# Side-chain requirements of a minibinder against a Xenorhabdus DUF2829 protein

The surface covered by the minibinder on its target, a DUF2829 domain-containing protein from Xenorhabdus, consisted of several strands, their adjoining loops and a short helical segment. It presented aromatic and aliphatic side chains interspersed with charged groups and exposed backbone. All structures and effects on binding described here were computed, and none was measured.

Target sequence: MSEIKNSNLTEKKNKTPEHECQFNPGDFKDEKIIAPVGSFSWALIQLKLGNNISRKSWTKKEHLKFVPRKTNSEDKYDYLSHIDKRNIYGNWGPWQPNQEDLMACDWELFKPKSEDCMMSFELELGTASFNHGHDWGYIDQEGKWLSGSQSTFGTLTPISNKTVIKQVLAFYWSTYDHFYLIVSSDKEDNSKLLELITKNLYITVDDVTYFIGFAPPLDDRNNRYTISYGTNDVRNFGEVLKHTNEKKTFCLNWRNR

Starting binder sequence: SEEELEGVREAFEHALKFAEYGEYDLFHYEVHKAKDNFPEAVEAVLATFPEADRAQIEAVLAQ

Folding the sequences together gives this model.
């Protein structure tokens, strides 16, 4: 039964700083815990367990996450545990609860945006430099020629595709603060491709949805379009692409607005 | 190679479209990128463009 106890309440790894309460999920194994679902007490427990939470009254992008204490001995910094809030613009910052938040009963688990992506793929992010600039993200062999690039970089692994896009030839951020997307379709689908890419593009990565928006597509002669996005959330999205050699999953959605 | 020449030509065509749309920073970026990556191909490719288009690209390269 309690077999499994090999000693060790005395060996608890207790390095919690003096001013932080240690949270051990086992302390709440008894389901008599009195924290009504939806209350802030319940929400705080969820945060400490690693779940994200939001208020029902908040916009769909707004939610909280728990940020554990972080120390870096080389830089000699010590960032205490705290709660960050994602604002309506998609940016994280320290959350300062007000009395209304503490008294609210509309706290709920935040679920990431649905995996209902029109197109999804994994990128291992690459990069290339040249004398006048630097590109980060992904470019394949065909996209290399189209974009005047000396080399391919990155690796794209498809996950799902509900669109007429046959191939993503390029998906990269440039030093002139533009996100480049090159996509192709079969010849029969050219008009459907154009209709798709003239809608507003949203990209989700790392549980963050970036509004990329619209830019006029440059038509070329092989049922391919180059789109260069330079407004809206693209700079924040471009910073994600600079994480060279990391693998990330991207979810693309095109919407009428 | 022929693929490189075609790639540089396409890059310049895209760059000229950026200039047409008033996106001059993108125009400059694309022209310099192609020159940086394929310096030996640029003159041959430019010879295939109409005079007005070639002049625009050369102006960027001369800056």
């Amino acid at each position: 039964m309690s077999e499994i106890k090999n000693s060790n309440l005395t060996e608890k790894k207790n390095k919690t700083p003096e001013h932080e309460c240690q949270f051990n999920p086992g302390d709440f194994k008894d389901e008599k815990i009195i924290a009504p679902v939806g209350s802030f007490s319940w929400a705080l427990i969820q945060l400490k367990l690693g779940n994200n939470i939001s208020r029902k009254s908040w916009t769909k992008k707004e939610h909280l996450k728990f940020v554990p204490r972080k120390t870096n001995s080389e830089d000699k910094y010590d960032y205490l545990s705290h709660i960050d809030k994602r604002n309506i613009y998609g940016n994280w910052g320290p959350w300062q609860p007000n009395q209304e938040d503490l008294m609210a009963c509309d706290w709920e688990l935040f679920k990431p945006k649905s995996e209902d992506c029109m197109m999804s793929f994994e990128l291992e992010l690459g990069t290339a430099s040249f004398n006048h600039g630097h590109d980060w993200g992904y470019i394949d062999q065909e996209g290399k020629w189209l974009s005047g690039s000396q080399s391919t970089f990155g690796t794209l692994t498809p996950i799902s595709n509900k669109t007429v896009i046959k191939q993503v030839l390029a998906f990269y951020w440039s030093t002139y603060d533009h996100f480049y997307l090159i996509v192709s379709s079969d010849k029969e689908d050219n008009s459907k491709l154009l209709e798709l890419i003239t809608k507003n593009l949203y990209i989700t990565v790392d549980d963050v949805t970036y509004f990329i928006g619209f830019a006029p597509p440059l038509d070329d002669r092989n049922n391919r379009y180059t789109i260069s996005y330079g407004t809206n959330d693209v700079r924040n999205f471009g910073e994600v692409l600079k994480h060279t050699n990391e693998k990330k999953t991207f979810c693309l959605n095109w919407r009428n607005r | 190679s022929e693929e490189e020449l075609e790639g540089v030509r396409e890059a310049f065509e895209h760059a000229l479209k950026f200039a047409e749309y008033g996106e001059y920073d993108l125009f400059h970026y694309e022209v310099h990128k192609a020159k940086d990556n394929f310096p030996e191909a640029v003159e041959a490719v430019l010879a295939t463009f109409p005079e007005a288009d070639r002049a625009q690209i050369e102006a960027v390269l001369a800056q």

The 63-residue binder met this surface with two helices and a loop. Helix 1 ran from target W145 past R221 to L218 and P216, while helix 2 lay across target Y180, D135 and F130. Each variant was compared with its parent, the best design up to that point.

## Contacts around target W145 and R221

The replacement F38L altered the loop after helix 2, where binder F38 had rested against target W145, G148, S149 and Q150. The variant was set against the parent, and its predicted binding was found to be far inferior. It could not be placed reliably on the target. Leucine is hydrophobic too, so the result suggested that the size or flat face of the ring mattered here.

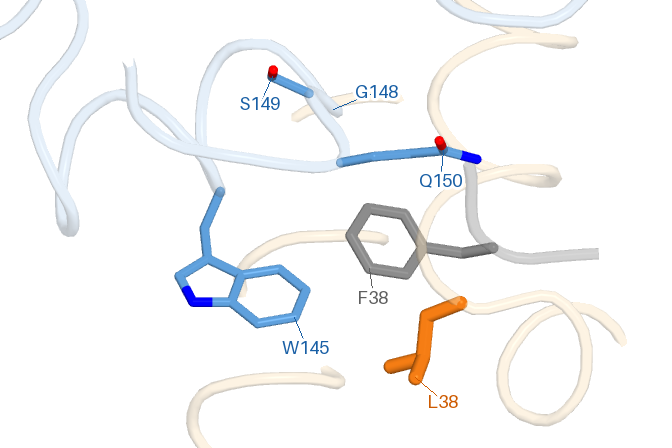
The F38L replacement, with the old side chain in gray, the new one in orange, and target W145, G148, S149 and Q150 in blue. Dashes in these pictures mark polar contacts in a single prediction; the description keeps to bonds found in a majority of the models.

E6D shortened a helix 1 glutamate that had formed a salt bridge with target R221. The computed consequence was that binding held about level, and the parent was retained. D6 made no persistent contact, and binder Y21 also lost its contact with target P216. The salt bridge therefore seemed to contribute little, as is common for ion pairs exposed to water.

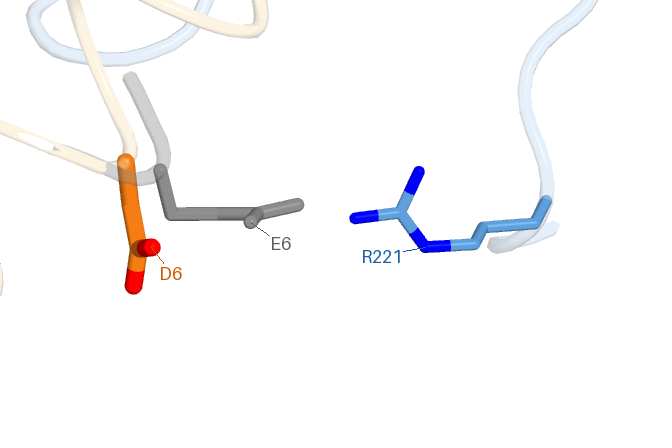
The E6D replacement beside target R221.

## Helix 2 and its flanking contacts

In E3D/Y29Q, one replacement affected binder E3, which had leaned on target W145. The other affected Y29, which had lain against target F130, S174 and Y176 while hydrogen bonding to D135 and the backbone of H134. In comparison to the parent, this binder showed a large loss of predicted affinity. No dependable bound arrangement emerged. Glutamine can form hydrogen bonds but lacks a ring, which offered a plausible explanation, although the effect could not be separated from that of E3D.

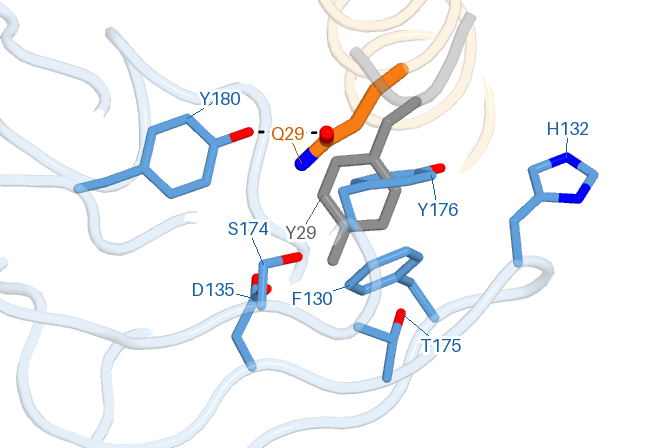
The Y29Q replacement among target residues including F130, D135, S174 and Y176.

L26V/K33Y changed two residues of helix 2. Binder L26 had touched target H178, whereas K33 had run alongside target F130 and S149, forming a salt bridge with D135 and a hydrogen bond to the backbone of S147. Set against the parent, the variant was predicted to bind far less well, and its position on the target was uncertain. Tyrosine could not supply the lysine's charge, and valine is shorter than leucine and less suited to a helix, so either replacement may have contributed.

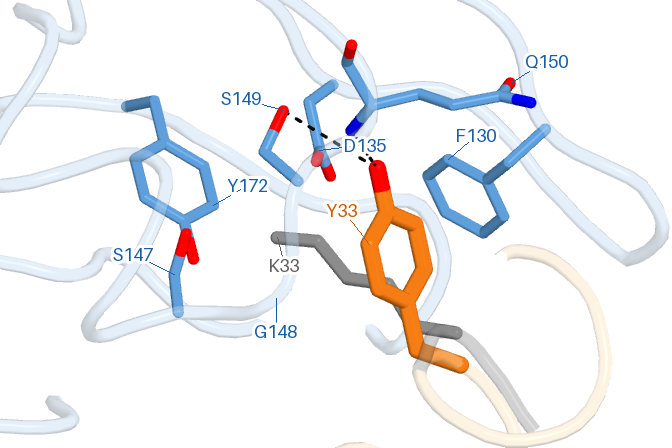
The K33Y replacement with nearby target residues, including F130, D135, S147 and S149.

E6K/D36L reversed the charge that had paired with target R221 and removed an aspartate from helix 2. That residue, D36, had fitted against target F130, N131 and H132, hydrogen bonding to the backbone of the latter two and to the H132 side chain. The modelled consequence was that binding worsened greatly, with no trustworthy complex to inspect. A leucine side chain cannot make those hydrogen bonds, and a lysine might be repelled by R221. The pairing left the share of each unresolved.

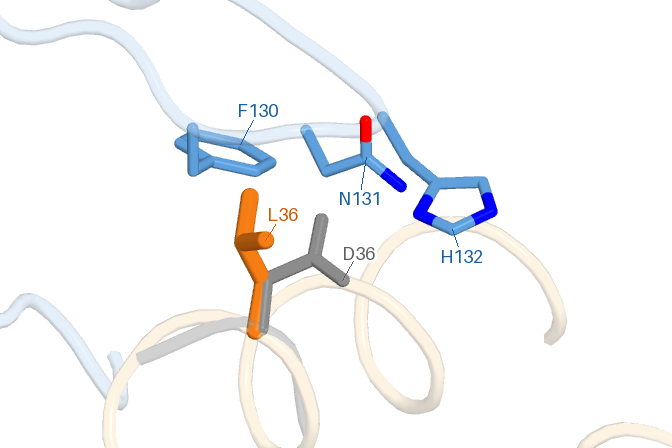
The D36L replacement, laid onto the parent's pose, with target F130, N131 and H132.

F38K placed a flexible, charged side chain where the binder's phenylalanine had covered target W145 and the stretch from G148 to Q150. Relative to the parent, the binder carrying it showed a steep fall in expected affinity. Its binding mode could not be established. Since neither leucine nor lysine had substituted for F38, the simplest inference was that this patch favored an aromatic ring.

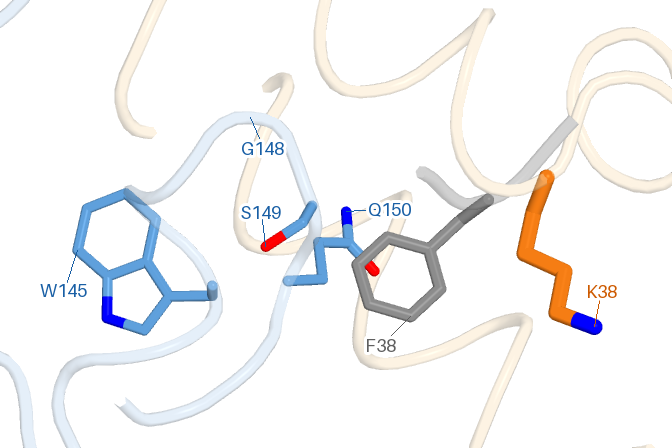
The F38K replacement with target W145, G148, S149 and Q150.

K33F, made alone, exchanged the lysine that had reached target D135 and the S147 backbone for a nonpolar ring. When this variant was set against the parent, its computed binding proved far inferior, and no well-defined complex was obtained. A change at position 33 was thus sufficient for a large loss. Any packing against target F130 apparently could not make up for leaving D135 without its positive partner.

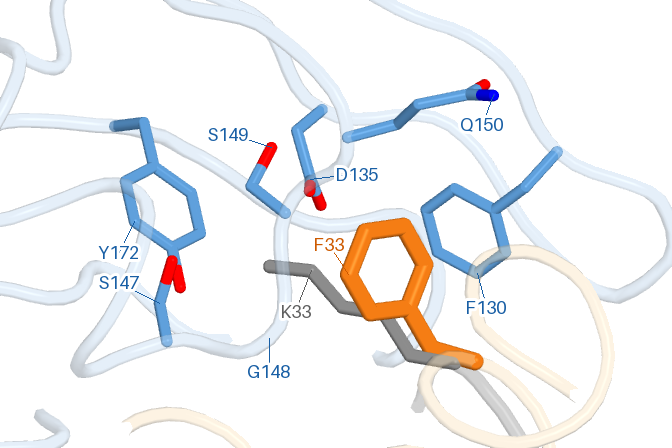
The K33F replacement, superimposed on the parent's pose, with target residues including F130, D135, S147 and Y172.

K33W put an indole, which can donate a hydrogen bond, in place of the same lysine between target F130 and S149. Here the prediction was that binding worsened sharply. The new contacts could not be assigned with confidence. A donor alone seemed insufficient, at least when carried on a bulky, uncharged ring.

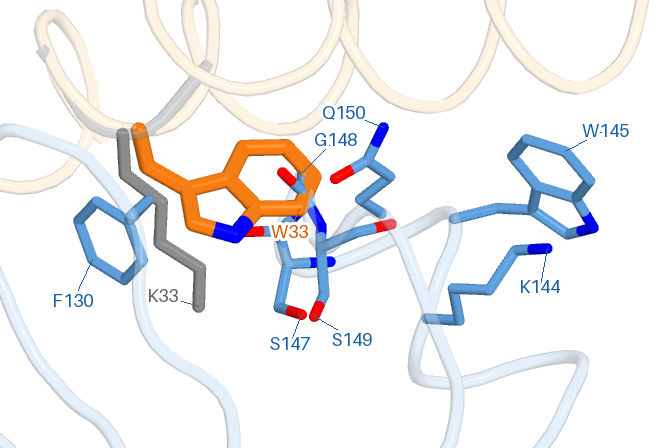
The K33W replacement, laid onto the parent's pose, with target residues including F130, W145, S147 and S149.

K17R/K33L kept the positive charge at binder position 17, which had contacted target L218, and substituted an aliphatic residue for the lysine paired with target D135. In comparison to the parent, this binder showed a large loss of modelled affinity and lacked a credible placement. A contribution from K17R could not be excluded. Nevertheless, tyrosine, phenylalanine, tryptophan and leucine all removed the ammonium group at position 33, making its loss the likeliest common cause.

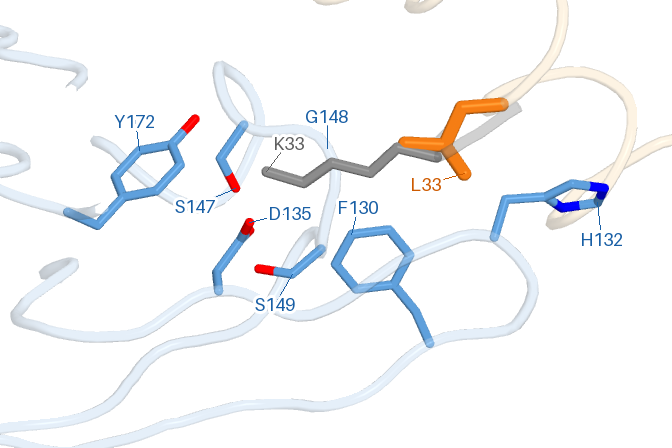
The K33L replacement among target residues including F130, D135, S147 and S149.

Y29I replaced only the tyrosine that had joined packing against target F130, S174 and Y176 with hydrogen bonds to D135 and the H134 backbone. Judged against the parent, its predicted binding was far poorer, and the binder's orientation was left in doubt. Isoleucine offered only hydrophobic surface, just as glutamine had offered mainly polar groups. The site probably needed the reach of a ring, perhaps together with its hydroxyl.

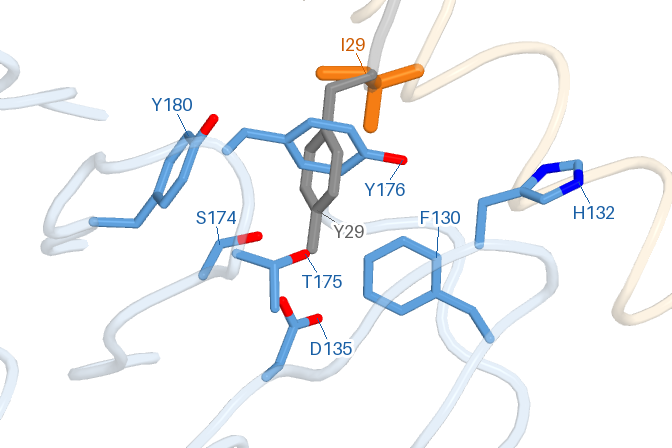
The Y29I replacement with target residues including F130, D135, Y176 and Y180.

## The target-facing side of helix 1

F18P introduced proline where binder F18 had nestled against target Y180, L218 and S228. The computed consequence was a severe weakening of binding, and the starting design remained the parent. No reliable model of the complex resulted. Proline both removed the aromatic surface and deprived the helix of a backbone hydrogen bond, so lost packing and a distorted helix were both possible causes.

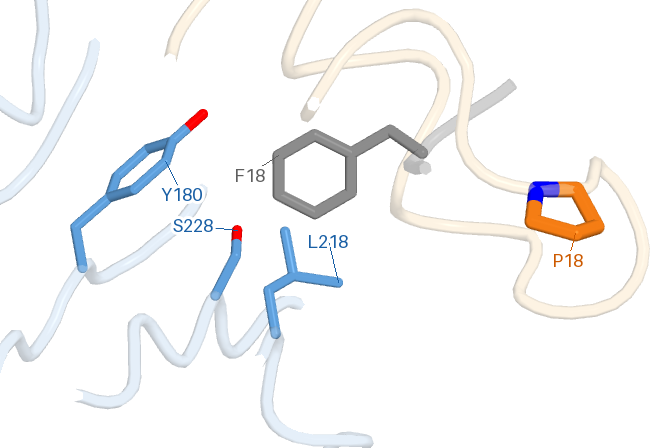
The F18P replacement, overlaid on the parent's pose, with target Y180, L218 and S228.

Y21R exchanged a tyrosine that had lain over target P216 and L218 for arginine. In comparison to the parent, the binder carrying Y21R showed a large gain in predicted affinity, and it became the new parent. R21 no longer rested on L218, but it stayed against P216 and formed a hydrogen bond to that residue's backbone. A long side chain ending in hydrogen-bond donors probably suited the available carbonyl of this target loop.

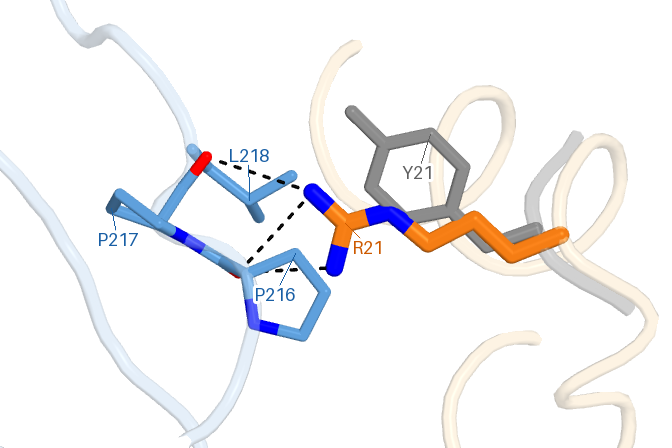
The Y21R replacement beside target P216, P217 and L218.

E10I was made in the Y21R background, where binder E10 had touched target L146 and formed a salt bridge with R221, while also lying near the negative charge of D220. The variant was set against this parent, and its modelled binding was found to be superior, so E10I was carried forward. I10 only grazed the same target residues. The gain therefore seemed to come less from new packing than from relief of repulsion with D220, which may have outweighed the lost salt bridge.

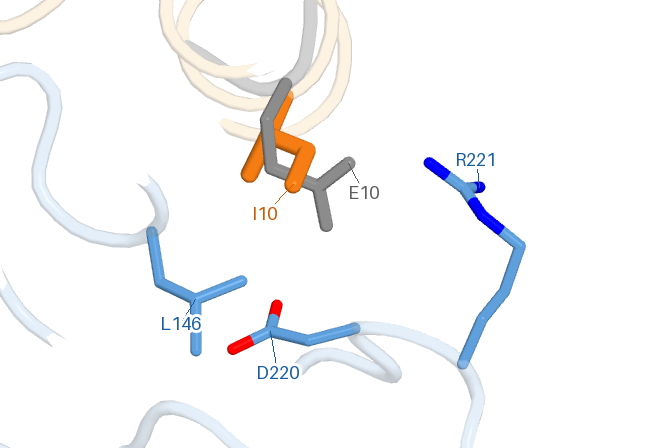
The E10I replacement with target L146, D220 and R221.

H14Q altered a histidine that, in the E10I/Y21R parent, had sat against target L218 and T226 and hydrogen bonded to D220. The predicted consequence was that binding worsened, and the replacement was not kept. Q14 made only a hydrogen bond to T226. Elsewhere, binder K17 gained a hydrogen bond to the target D219 backbone and binder E30 gained contact with target Y180, while binder E6 lost its salt bridge to R221 and binder Y29 its contact with Y180. The histidine ring appeared to combine packing and hydrogen bonding in a way that glutamine did not reproduce.

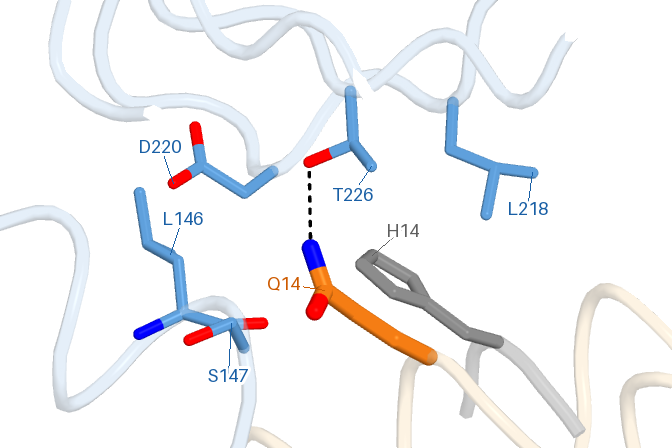
The H14Q replacement among target residues including L218, D220 and T226.

A11L/F27Q changed one residue in each contacting helix, neither of which had made sustained contact with the target. Compared with the E10I/Y21R parent, this binder showed a gain in computed affinity, and both replacements were kept. L11 reached target S147, whereas Q27 still had no lasting partner. Binder I10 also settled against target D220, and binder L26 against target Y180 and S228, while binder F18 lost contact with S228. The larger side chain at position 11 may have filled a gap, but neither replacement was tested alone, so the gain belonged to the pair.

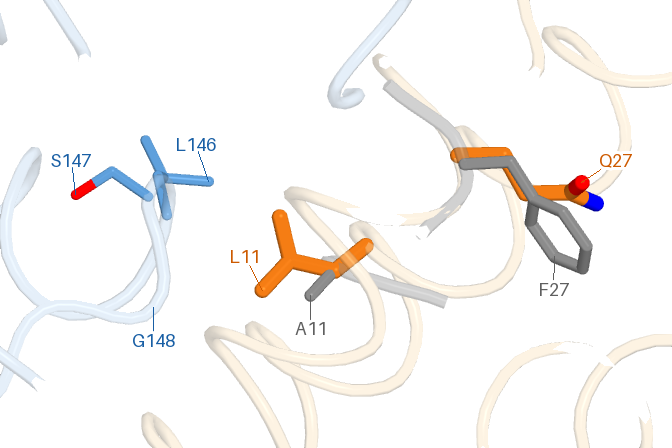
The A11L/F27Q replacements, with target L146, S147 and G148.

## The interface as a whole

The best design overall carried E10I/A11L/Y21R/F27Q. It was predicted to bind far better than the starting design, and its interface was modelled with confidence.

Final binder sequence: SEEELEGVRILFEHALKFAERGEYDLQHYEVHKAKDNFPEAVEAVLATFPEADRAQIEAVLAQ

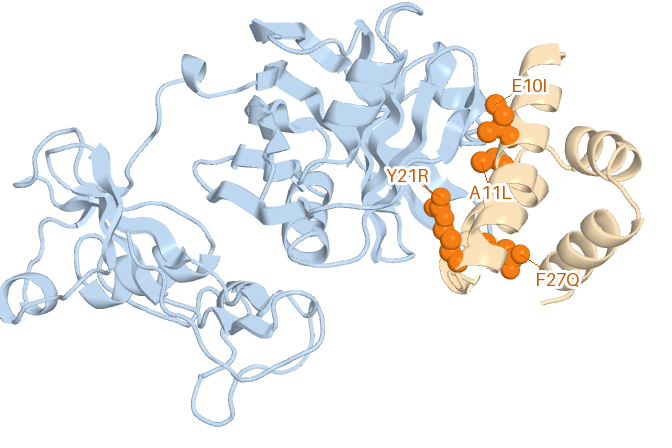
The whole final complex, with the target in pale blue, the binder in pale orange and the side chains that differ from the start as orange spheres.

The predictions favored a binder anchored by lysine at position 33, facing target D135 and the S147 backbone, by tyrosine at 29, against target F130 and D135, and by phenylalanine at 38, over target G148 and S149. They also supported keeping D36 against the target's N131–H132 loop and F18 against target L218. That evidence was weaker, because D36 was changed only in a pair and F18 only to proline.

Along helix 1, the predictions favored arginine at 21 to reach the target P216 backbone, histidine at 14 to engage target L218, D220 and T226, and uncharged isoleucine over glutamate at 10. Leucine at 11 was favored together with glutamine at 27, and position 6 accepted either acidic residue. The changes to avoid, by the same predictions, were bulky uncharged residues at 33, loss of the rings at 14, 29 or 38, proline at 18, and a negative charge close to target D220.